Antibody Side Chains on a Tudor Domain Surface

This site poses a mixed chemical problem. Strands and loops of the target place greasy side chains (methionine, isoleucine, valine, proline) close to charged ones, both glutamates and arginines. A binder has to cover the first group with nonpolar surface and answer the second with opposite charge or hydrogen bonds, all within a few loops.

The target is the hypervirulence associated protein TUDOR domain-containing protein from Dikarya; the sequence used may be one domain of it. The binder is an antibody Fv, with a heavy chain variable domain (HC) and a light chain variable domain (LC). The structures and the binding outcomes below are all computational predictions; none was measured in an experiment.

Target sequence: MSSPKYMEGQKVEYHPIGGEHSSRTSTSTGKIIRVITEPDAAGSARVTVNASPHDPRYEIENDNTGKRSAVKEDNIERAIE

Starting design: VH: QVQLQQSRAELARPGASVKMSCKASGYTFMVYAIQWVKQRPGQALEWIGYIFPYNGAAKNNQKFKDKATLTADKSSSTAYMQLSSLTSDDSAVYYCARGLYSSQYWGQGTTLTVSS VL: DIVLTQSPAILSVTPGDSVSLSCRASQSVSSSLHWYQQRSHESPRLLITYASELESGIPSRFSGNGSGTDFTLNINSVETEDFGMYFCQQIHELPLTFGGGTKLEIK

Computed backbone of the complex, before any changes:
């Protein structure tokens, strides 16, 4: 809670769509380009995410598509680099 | 509220070394890279490299591989750059900045003058 | 290394004019191009990320477009505070590189 679990520049395996209940349906890999701890626009589509220090969002550039999207910490399975 | 406070201007002789600091506050230091940039008077910006404080890994521009050494101290939330074997070409303003891709904050710059 | 060539080197305008600044990359950088403003005696200020995404707090008169090798920064209705240097930077591959800059000055 006091510190984000993931950092700028880390490569991660993550679920770009869906929540905790849809885990394991698909995964992607990407690079964290921003850690968001307050409400802000994020991703290629510039969608507002309601982040806070206790509920951060991670903006990730997808390795295959190059598109950026923000996900909750629980959508990240693991750091892979 | 994020701030990067850089160390004072330096005056050095050719052949010497200097170590500059970049103290970060207002965020969790480990979360973002710290990059370093050189700017000679009236000239463009030159990327020196960056360091990841969470693991101490640095990526240097090959041009600066034997010139600049990047380190970070997590306990003091401070990044450092050491410049070695100084020449007059090293006279410049040096900036540190948090973040590579977005959400950047820049220090005020440290001026280095190398006088022969 | 990827070379970024900015043109023109100097652009002289009157406040209220609209301008476009060019940045060309020596090879494709996809959309991984940032734009910076630097006023005299100040640190660089990030304006645009990923070719077209306006940073928080940057006035909407700034916009960017392009992908691949050709990129443009647009300033709609230049204000007196906009004079200074503008740099592009590619973040596509290491080493990260900057363009040579465009000086925006009052006519």
């Amino acid at each position: 809670m006091s510190s984000p679990k993931y950092m700028e520049g880390q490569k991660v395996e993550y679920h770009p769509i869906g929540g905790e209940h849809s885990s394991r349906t698909s995964t992607s890999t990407g690079k964290i380009i921003r850690v968001i701890t307050e409400p802000d626009a994020a991703g290629s589509a510039r969608v507002t995410v309601n982040a806070s220090p206790h509920d951060p969002r991670y903006e990730i550039e997808n390795d295959n598509t190059g598109k950026r999207s923000a996900v909750k910490e629980d959508n990240i399975e693991r750091a892979i680099e | 509220q994020v701030q990067l406070q850089q160390s004072r201007a330096e005056l050095a002789r050719p052949g010497a070394s200097v170590k500059m600091s970049c103290k970060a506050s207002g965020y969790t230091f480990m979360v973002y890279a710290i990059q370093w940039v050189k700017q000679r008077p009236g000239q463009a910006l030159e990327w020196i490299g960056y360091i990841f404080p969470y693991n101490g890994a640095a990526k240097n521009n090959q041009k600066f591989k034997d010139k600049a050494t990047l380190t970070a101290d997590k306990s003091s939330s401070t990044a450092y750059m050491q410049l070695s074997s100084l020449t007059s070409d090293d006279s410049a303003v040096y900036y540190c900045a948090r973040g590579l891709y977005s959400s950047q904050y820049w220090g005020q710059g440290t001026t280095l003058t190398v006088s022969s | 290394d990827i070379v970024l060539t900015q043109s023109p080197a100097i652009l002289s305008v009157t406040p209220g004019d609209s301008v476009s600044l060019s940045c060309r990359a020596s090879q494709s950088v996809s959309s991984s191009l940032h734009w910076y403003q630097q006023r005299s005696h100040e640190s660089p200020r990030l304006l645009i990320t990923y070719a077209s995404e306006l940073e928080s707090g940057i006035p909407s008169r700034f916009s960017g477009n392009g992908s691949g090798t050709d990129f443009t920064l647009n300033i709609n209705s230049v204000e007196t505070e906009d004079f200074g240097m503008y740099f592009c930077q590619q973040i596509h591959e290491l080493p990260l590189t900057f363009g040579g800059g465009t000086k925006l000055e009052i006519k």

Residues are numbered sequentially along each chain, so antibody positions can differ from the usual numbering schemes. HC and LC mark binder residues; the others named are the target's.

In the starting model, CDR-H1 lies along the target's E8 and V35. HC V31 pairs backbone to backbone with E8, HC A33 adds a backbone hydrogen bond to E8, and the HC Y32 side chain hydrogen-bonds to the backbone of V35. In CDR-H2, HC F52 covers G9 and HC Y54 covers M7 and Q10. In CDR-H3, HC Y101 lies against E8, K31 and I33. On the light chain, LC Y50 touches I33 and R68, while LC E53 forms salt bridges with R46 and R68. Each variant below is compared with the running best, which at first is this design.

1. The variant HC Y32N / LC Y50R changes one residue in CDR-H1 and one in CDR-L2. It is less likely to bind, by the model, than the starting design, which stays the running best. HC Y32 sits against E8 and R34 and hydrogen-bonds to the V35 backbone; N32 only grazes E8 and V35. LC R50 keeps contact with I33 and R68 and gains a salt bridge with E61, but its positive charge now lies near that of R68. The binder also shifts, and HC V31 loses its backbone pairing with E8. A likely reason is that asparagine is too small to replace tyrosine's contacts, though the two mutations are not separated.

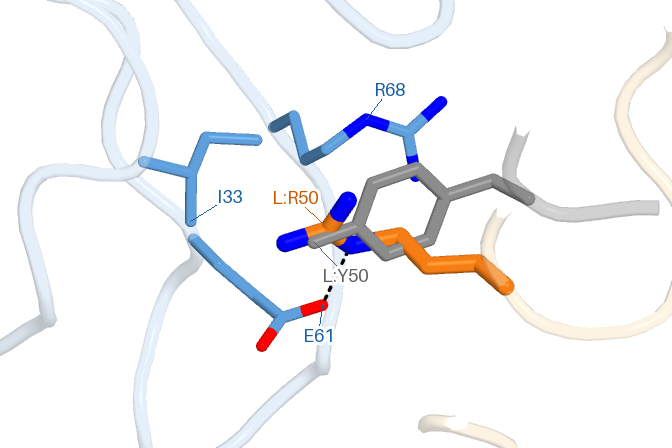
Close-up of LC Y50R, with the old side chain in gray, the new one in orange, and target residues I33, E61 and R68 in blue. Each close-up shows one of several predicted models, with close polar atoms joined by dashes; the text goes by what most predictions agree on, which may be fewer bonds.

2. The variant HC Y32F / Y54T alters CDR-H1 and CDR-H2. It is computed to be unfavorable, and the running best is unchanged. F32 keeps the aromatic ring but retains only slight contact with V35, and the hydrogen bond to the V35 backbone is gone. T54 gives up M7 and Q10 for a light touch on S3. The pose moves, again costing the HC V31 backbone pairing with E8, and new light-chain hydrogen bonds to E61 and K31 do not make up the difference. Phenylalanine has no hydroxyl, so its side chain cannot make tyrosine's hydrogen bond; this probably contributes.

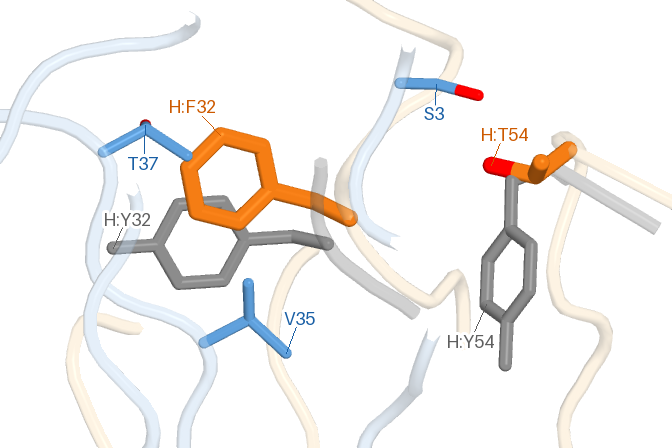
Close-up of HC Y32F / Y54T, the old binder laid onto the new pose, with target residues S3, V35 and T37.

3. The variant HC Y54G / LC Y50G replaces a tyrosine with glycine in both CDR-H2 and CDR-L2. The pair is predicted to be damaging, so the starting design is kept. HC Y54 had covered M7 and Q10; G54 has no lasting contact. LC Y50 had rested on I33 and R68; G50 just reaches R68. Nearby, HC M30 loses M7 and LC E53 loses its salt bridge with R68, while HC F52 gains contact with E8. The simplest inference is that glycine, having no side chain, leaves both patches uncovered.

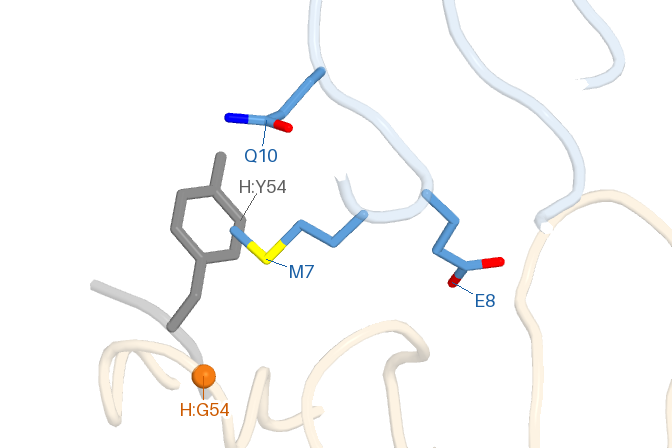
Close-up of HC Y54G, with target residues M7, E8 and Q10.

4. The variant HC Y54W / LC S31D / E53D touches CDR-H2, CDR-L1 and CDR-L2. It is computed to be favorable and becomes the running best, so all three mutations are carried forward. W54 covers the same M7 and Q10 as the tyrosine before it. LC S31 had no steady contact, whereas D31 forms a salt bridge with R68. LC D53 keeps its contact and salt bridge with R46 but gives up the one E53 made with R68. An acid at position 31 suits the positive charge of R68, which may help, but the model does not say which mutation matters most.

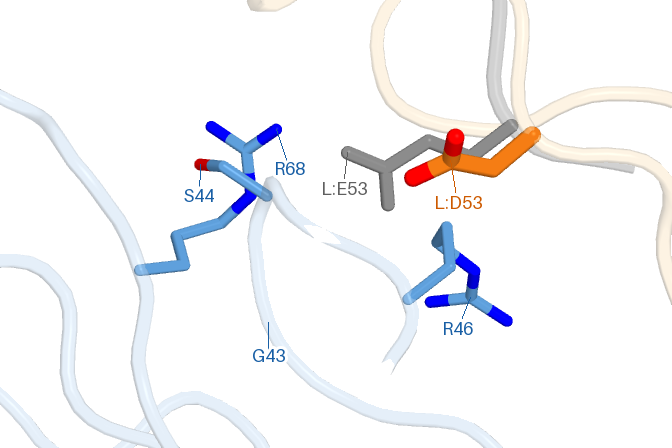
Close-up of LC E53D, with target residues G43, S44, R46 and R68.

5. The variant HC Y101I / S102T / LC D53L changes two neighbors in CDR-H3 and one residue in CDR-L2. It is predicted to be tolerated, ranking about level with the running best, which stays in place. HC Y101 touches E8, K31 and I33 and makes a backbone hydrogen bond to E8; I101 keeps only I33. T102, like S102, has only marginal contact, now with R34 alone. LC L53 still touches R46 but loses the salt bridge, and it gains contact with A41. Elsewhere, HC Y32 gains V35 and HC F52 gains E8, while HC S103 loses R34 and LC Y50 loses I33. Isoleucine is still a nonpolar partner for I33, which may limit the damage.

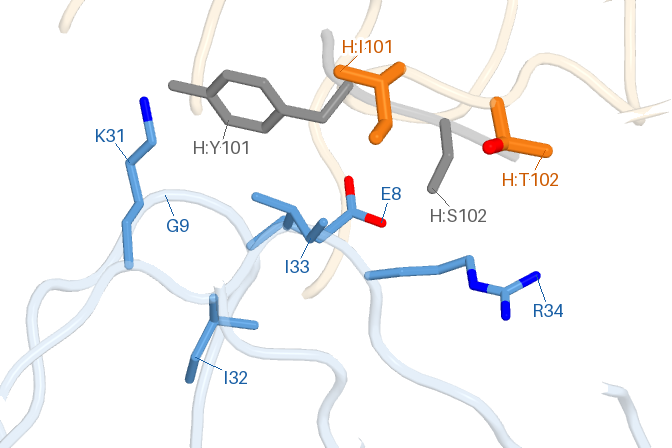
Close-up of HC Y101I / S102T, with target residues E8, G9, K31, I32, I33 and R34.

6. The variant HC G99A / S102R / LC Y50H makes two changes in CDR-H3 and one in CDR-L2. It is computed to be strongly unfavorable, and the running best stands. Before the change, HC G99 brushes E8, HC S102 brushes I33 and R34, and LC Y50 rests on I33 and R68. For the variant, the model finds no placement it can trust, so there are no new contacts to interpret. The cause stays open, as does each mutation's share of it.

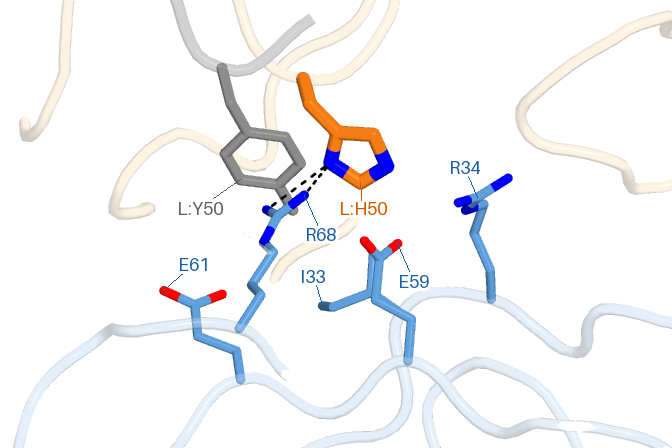
Close-up of LC Y50H, with target residues I33, R34, E59, E61 and R68.

7. The variant HC L100F / S102D / LC D31L again makes two changes in CDR-H3, with one in CDR-L1. It is much less likely to bind, by the model, and is not carried forward. HC L100 lies against E8 and gives it a backbone hydrogen bond, HC S102 lightly meets I33 and R34, and LC D31 holds a salt bridge with R68. The variant has no dependable pose, so its contacts cannot explain the drop. One certain loss is that leucine, being uncharged, cannot form the salt bridge of D31; how much that matters here is unknown.

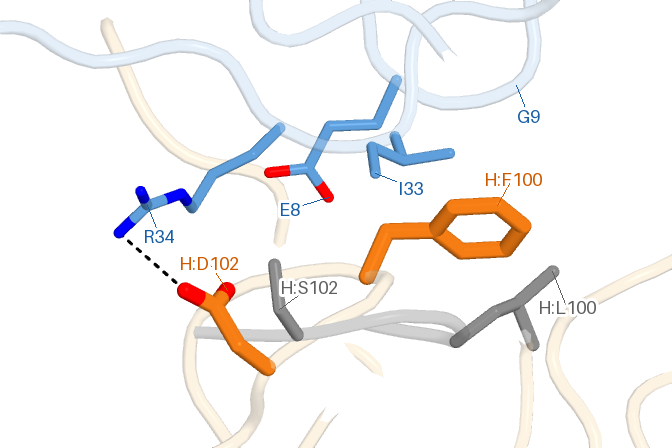
Close-up of HC L100F / S102D, with target residues E8, G9, I33 and R34.

8. The variant HC F52Y / Y101T pairs a CDR-H2 mutation with one in CDR-H3. It is predicted to be severely damaging, and the running best remains. HC F52 covers G9, and HC Y101 reaches E8, K31 and I33. Once more the modelled complex has no reliable arrangement, so the new contacts are unknown. Threonine is much smaller than tyrosine and may leave I33 poorly covered, but the added hydroxyl at position 52 could equally be at fault.

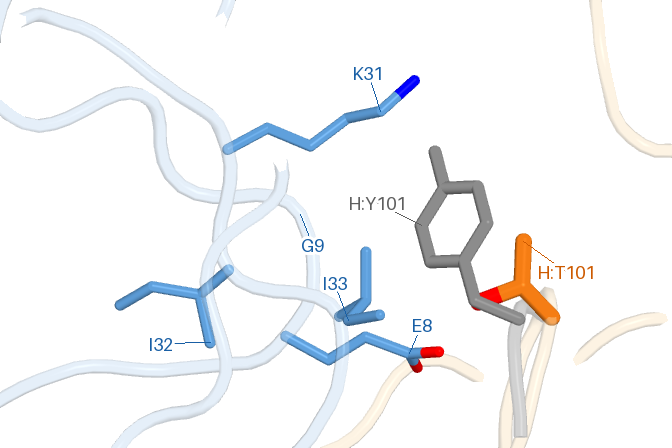
Close-up of HC Y101T, the variant laid onto the earlier design's pose, with target residues E8, G9, K31, I32 and I33.

9. The variant HC L100V / S102T stays within CDR-H3. It is computed to be unfavorable, and the running best is retained. L100 had rested on E8 with a backbone hydrogen bond; V100 makes only faint contact there. T102 keeps a slight touch on R34. The pose shifts, and HC Y32 and Y101 both lose their contact with E8, Y101 its backbone hydrogen bond as well. LC Y50 gains R46 in return. Valine is shorter than leucine, which may loosen CDR-H3 around E8.

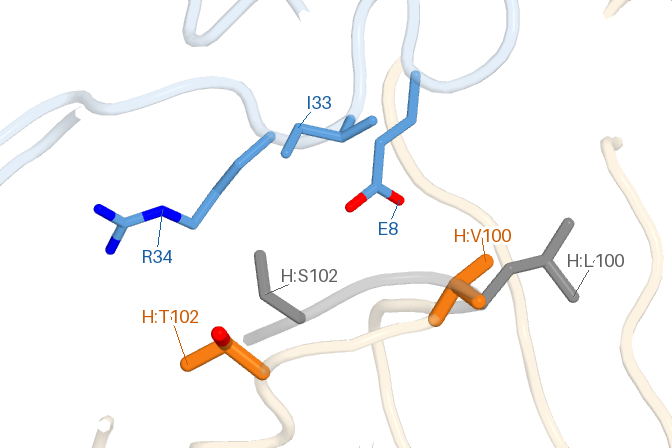
Close-up of HC L100V / S102T, with target residues E8, I33 and R34.

10. The variant HC Y32S / LC Y50N puts small polar residues into CDR-H1 and CDR-L2. It is much less likely to bind, by the model, and the running best does not change. HC Y32 had covered E8 and hydrogen-bonded to the V35 backbone; S32 only skims E8. LC Y50 had rested on I33 and R68; N50 keeps a weak touch on R68. LC D53 also loses its contact and salt bridge with R46. Both replacements lack an aromatic ring, a plausible common cause.

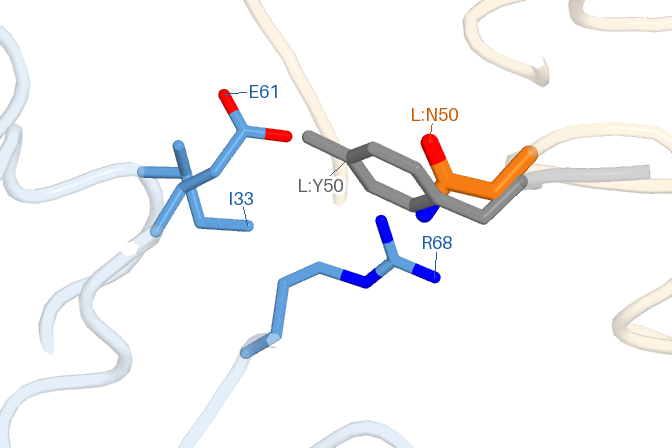
Close-up of LC Y50N, with target residues I33, E61 and R68.

11. The variant HC Y101E / LC Y50F alters CDR-H3 and CDR-L2. It is predicted to be advantageous and becomes the new running best, carrying both mutations forward. HC Y101 had touched E8, K31 and I33, with a backbone hydrogen bond to E8; E101 instead forms a salt bridge with R68. LC F50 leaves I33 and R68 and settles on R46. The pose shifts: HC Y32 gains V35, F52 gains E8 and L100 gains I33, while L100 loses its backbone hydrogen bond to E8, S103 loses R34, and LC D31 loses its salt bridge with R68. The match of glutamate's negative charge to R68 is a reasonable explanation, though LC Y50F may share the credit.

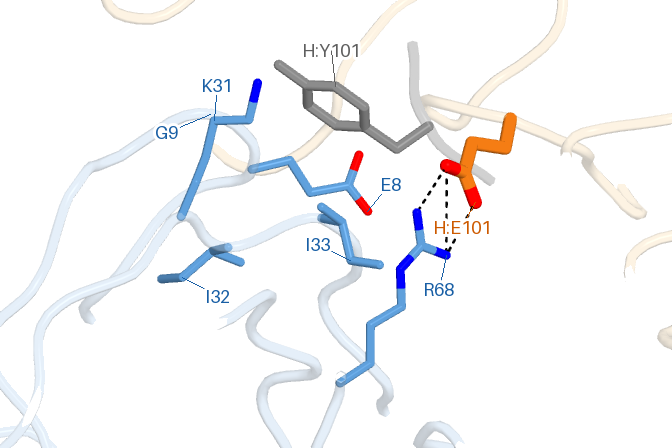
Close-up of HC Y101E, with target residues E8, G9, K31, I32, I33 and R68.

12. The variant HC F52Y / Q104I combines a CDR-H2 mutation with one in CDR-H3. It is computed to be strongly unfavorable, so the running best holds. HC F52 now lies against E8 and G9, and HC Q104 has a slight contact with E38. The model cannot place the variant with confidence, so the contacts offer no account of the loss. Tyrosine adds a polar hydroxyl to phenylalanine, which may fit poorly here, but Q104I is an equally open suspect.

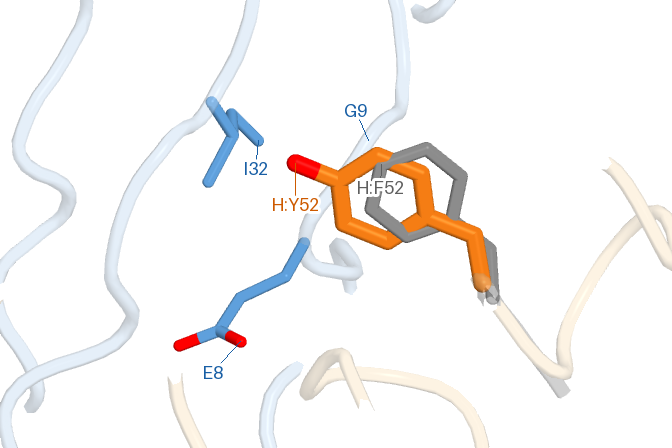
Close-up of HC F52Y, the variant laid onto the earlier design's pose, with target residues E8, G9 and I32.

13. The variant HC F52L / LC D53G changes CDR-H2 and CDR-L2. It is more likely to bind, by the model, and both mutations enter the new running best. L52 still covers G9 but gives up E8, which HC L100 now touches instead. LC D53 had a salt bridge with R46; G53 has no steady contact. On paper this is mostly loss, so the listed contacts do not explain the gain. Leucine does at least keep position 52 nonpolar.

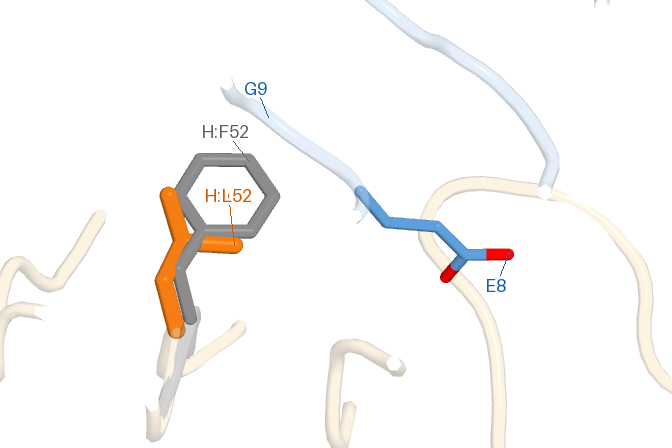
Close-up of HC F52L, with target residues E8 and G9.

14. The variant HC G99R / Y105I makes two changes in CDR-H3. It is predicted to be severely damaging and is set aside. HC G99 has a slight contact with E8, and HC Y105 a slight one with E38. No trustworthy pose emerges, so the new contacts are unknown. Arginine is far larger than glycine and may not fit at position 99, but the loss cannot be assigned to either mutation alone.

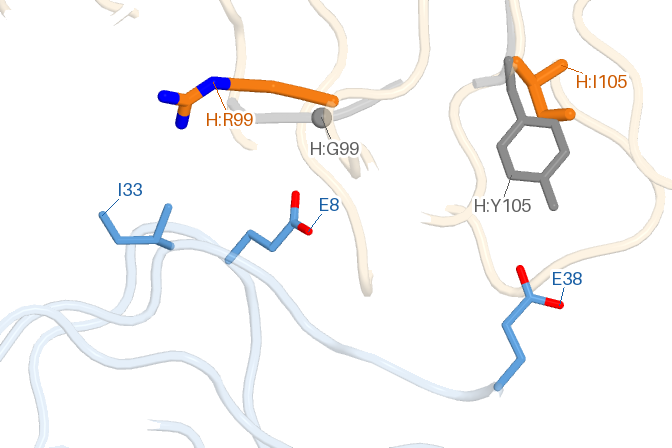
Close-up of HC G99R / Y105I, the variant laid onto the earlier design's pose, with target residues E8, I33 and E38.

15. The variant HC W54F / LC F50Y swaps one aromatic residue for another in CDR-H2 and in CDR-L2. It is predicted to be tolerated, with almost no net change, and the running best is kept. HC W54 covers M7, Q10 and E81, and its side chain hydrogen-bonds to the E8 backbone; F54 keeps M7 and Q10, adds G9, and loses E81 and that hydrogen bond. LC Y50 stays on R46 and gains a hydrogen bond to R68. Both positions remain aromatic, which probably explains why so little changes.

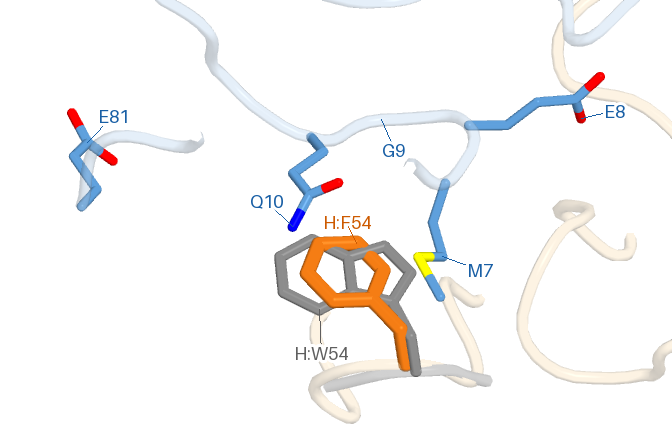
Close-up of HC W54F, with target residues M7, E8, G9, Q10 and E81.

The overall best is therefore the variant from paragraph 13. It differs from the start by HC F52L / Y54W / Y101E and LC S31D / Y50F / E53G, and is predicted to bind far better than the starting design.

Final design: VH: QVQLQQSRAELARPGASVKMSCKASGYTFMVYAIQWVKQRPGQALEWIGYILPWNGAAKNNQKFKDKATLTADKSSSTAYMQLSSLTSDDSAVYYCARGLESSQYWGQGTTLTVSS VL: DIVLTQSPAILSVTPGDSVSLSCRASQSVSDSLHWYQQRSHESPRLLITFASGLESGIPSRFSGNGSGTDFTLNINSVETEDFGMYFCQQIHELPLTFGGGTKLEIK

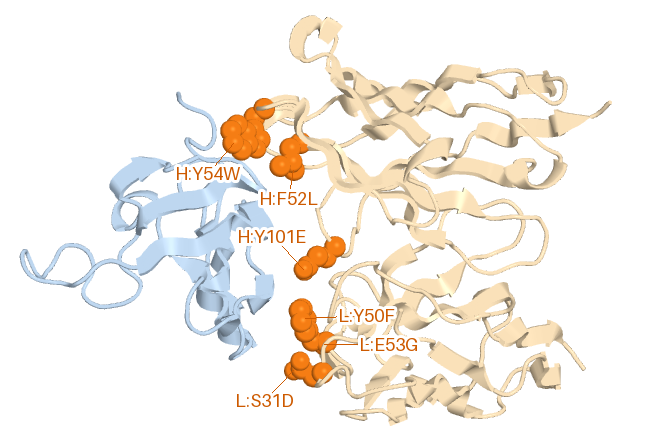
The whole final complex, target in pale blue and binder in pale orange, with the side chains that differ from the start shown as orange spheres.

What does this target want from a binder? The predictions favor an aromatic side chain at HC 54, over M7 and Q10: tryptophan and phenylalanine rank alike, while threonine and glycine appear only in weaker variants. LC 50 follows the same pattern. Phenylalanine or tyrosine serves there, and arginine, glycine, histidine and asparagine all come with losses. At HC 32 the predictions favor keeping tyrosine, which combines contact with E8 and V35 with a side-chain hydrogen bond to the V35 backbone; asparagine, phenylalanine and serine all accompany poorer results. All these mutations were tested in company, so the patterns are suggestive rather than proven.

At HC 101, near R68, glutamate looks best. Isoleucine is tolerated in its combination, and threonine appears in a poor one. HC 52 seems to want a nonpolar side chain over G9: leucine is in the best design, while tyrosine features in two strongly unfavorable variants. HC L100 is best left alone, since both phenylalanine and valine come with losses. Changes at HC 99, 104 and 105 also look risky, though none was tested singly.

LC 53 is more forgiving: aspartate, leucine and glycine all occur in variants that hold level or improve, so a salt bridge with R46 does not seem essential. An acid at LC 31 can reach R68, but that contact is absent from the final model. Finally, LC E55 lies near the target's D40, a pairing of like charges that a further design might try to relieve.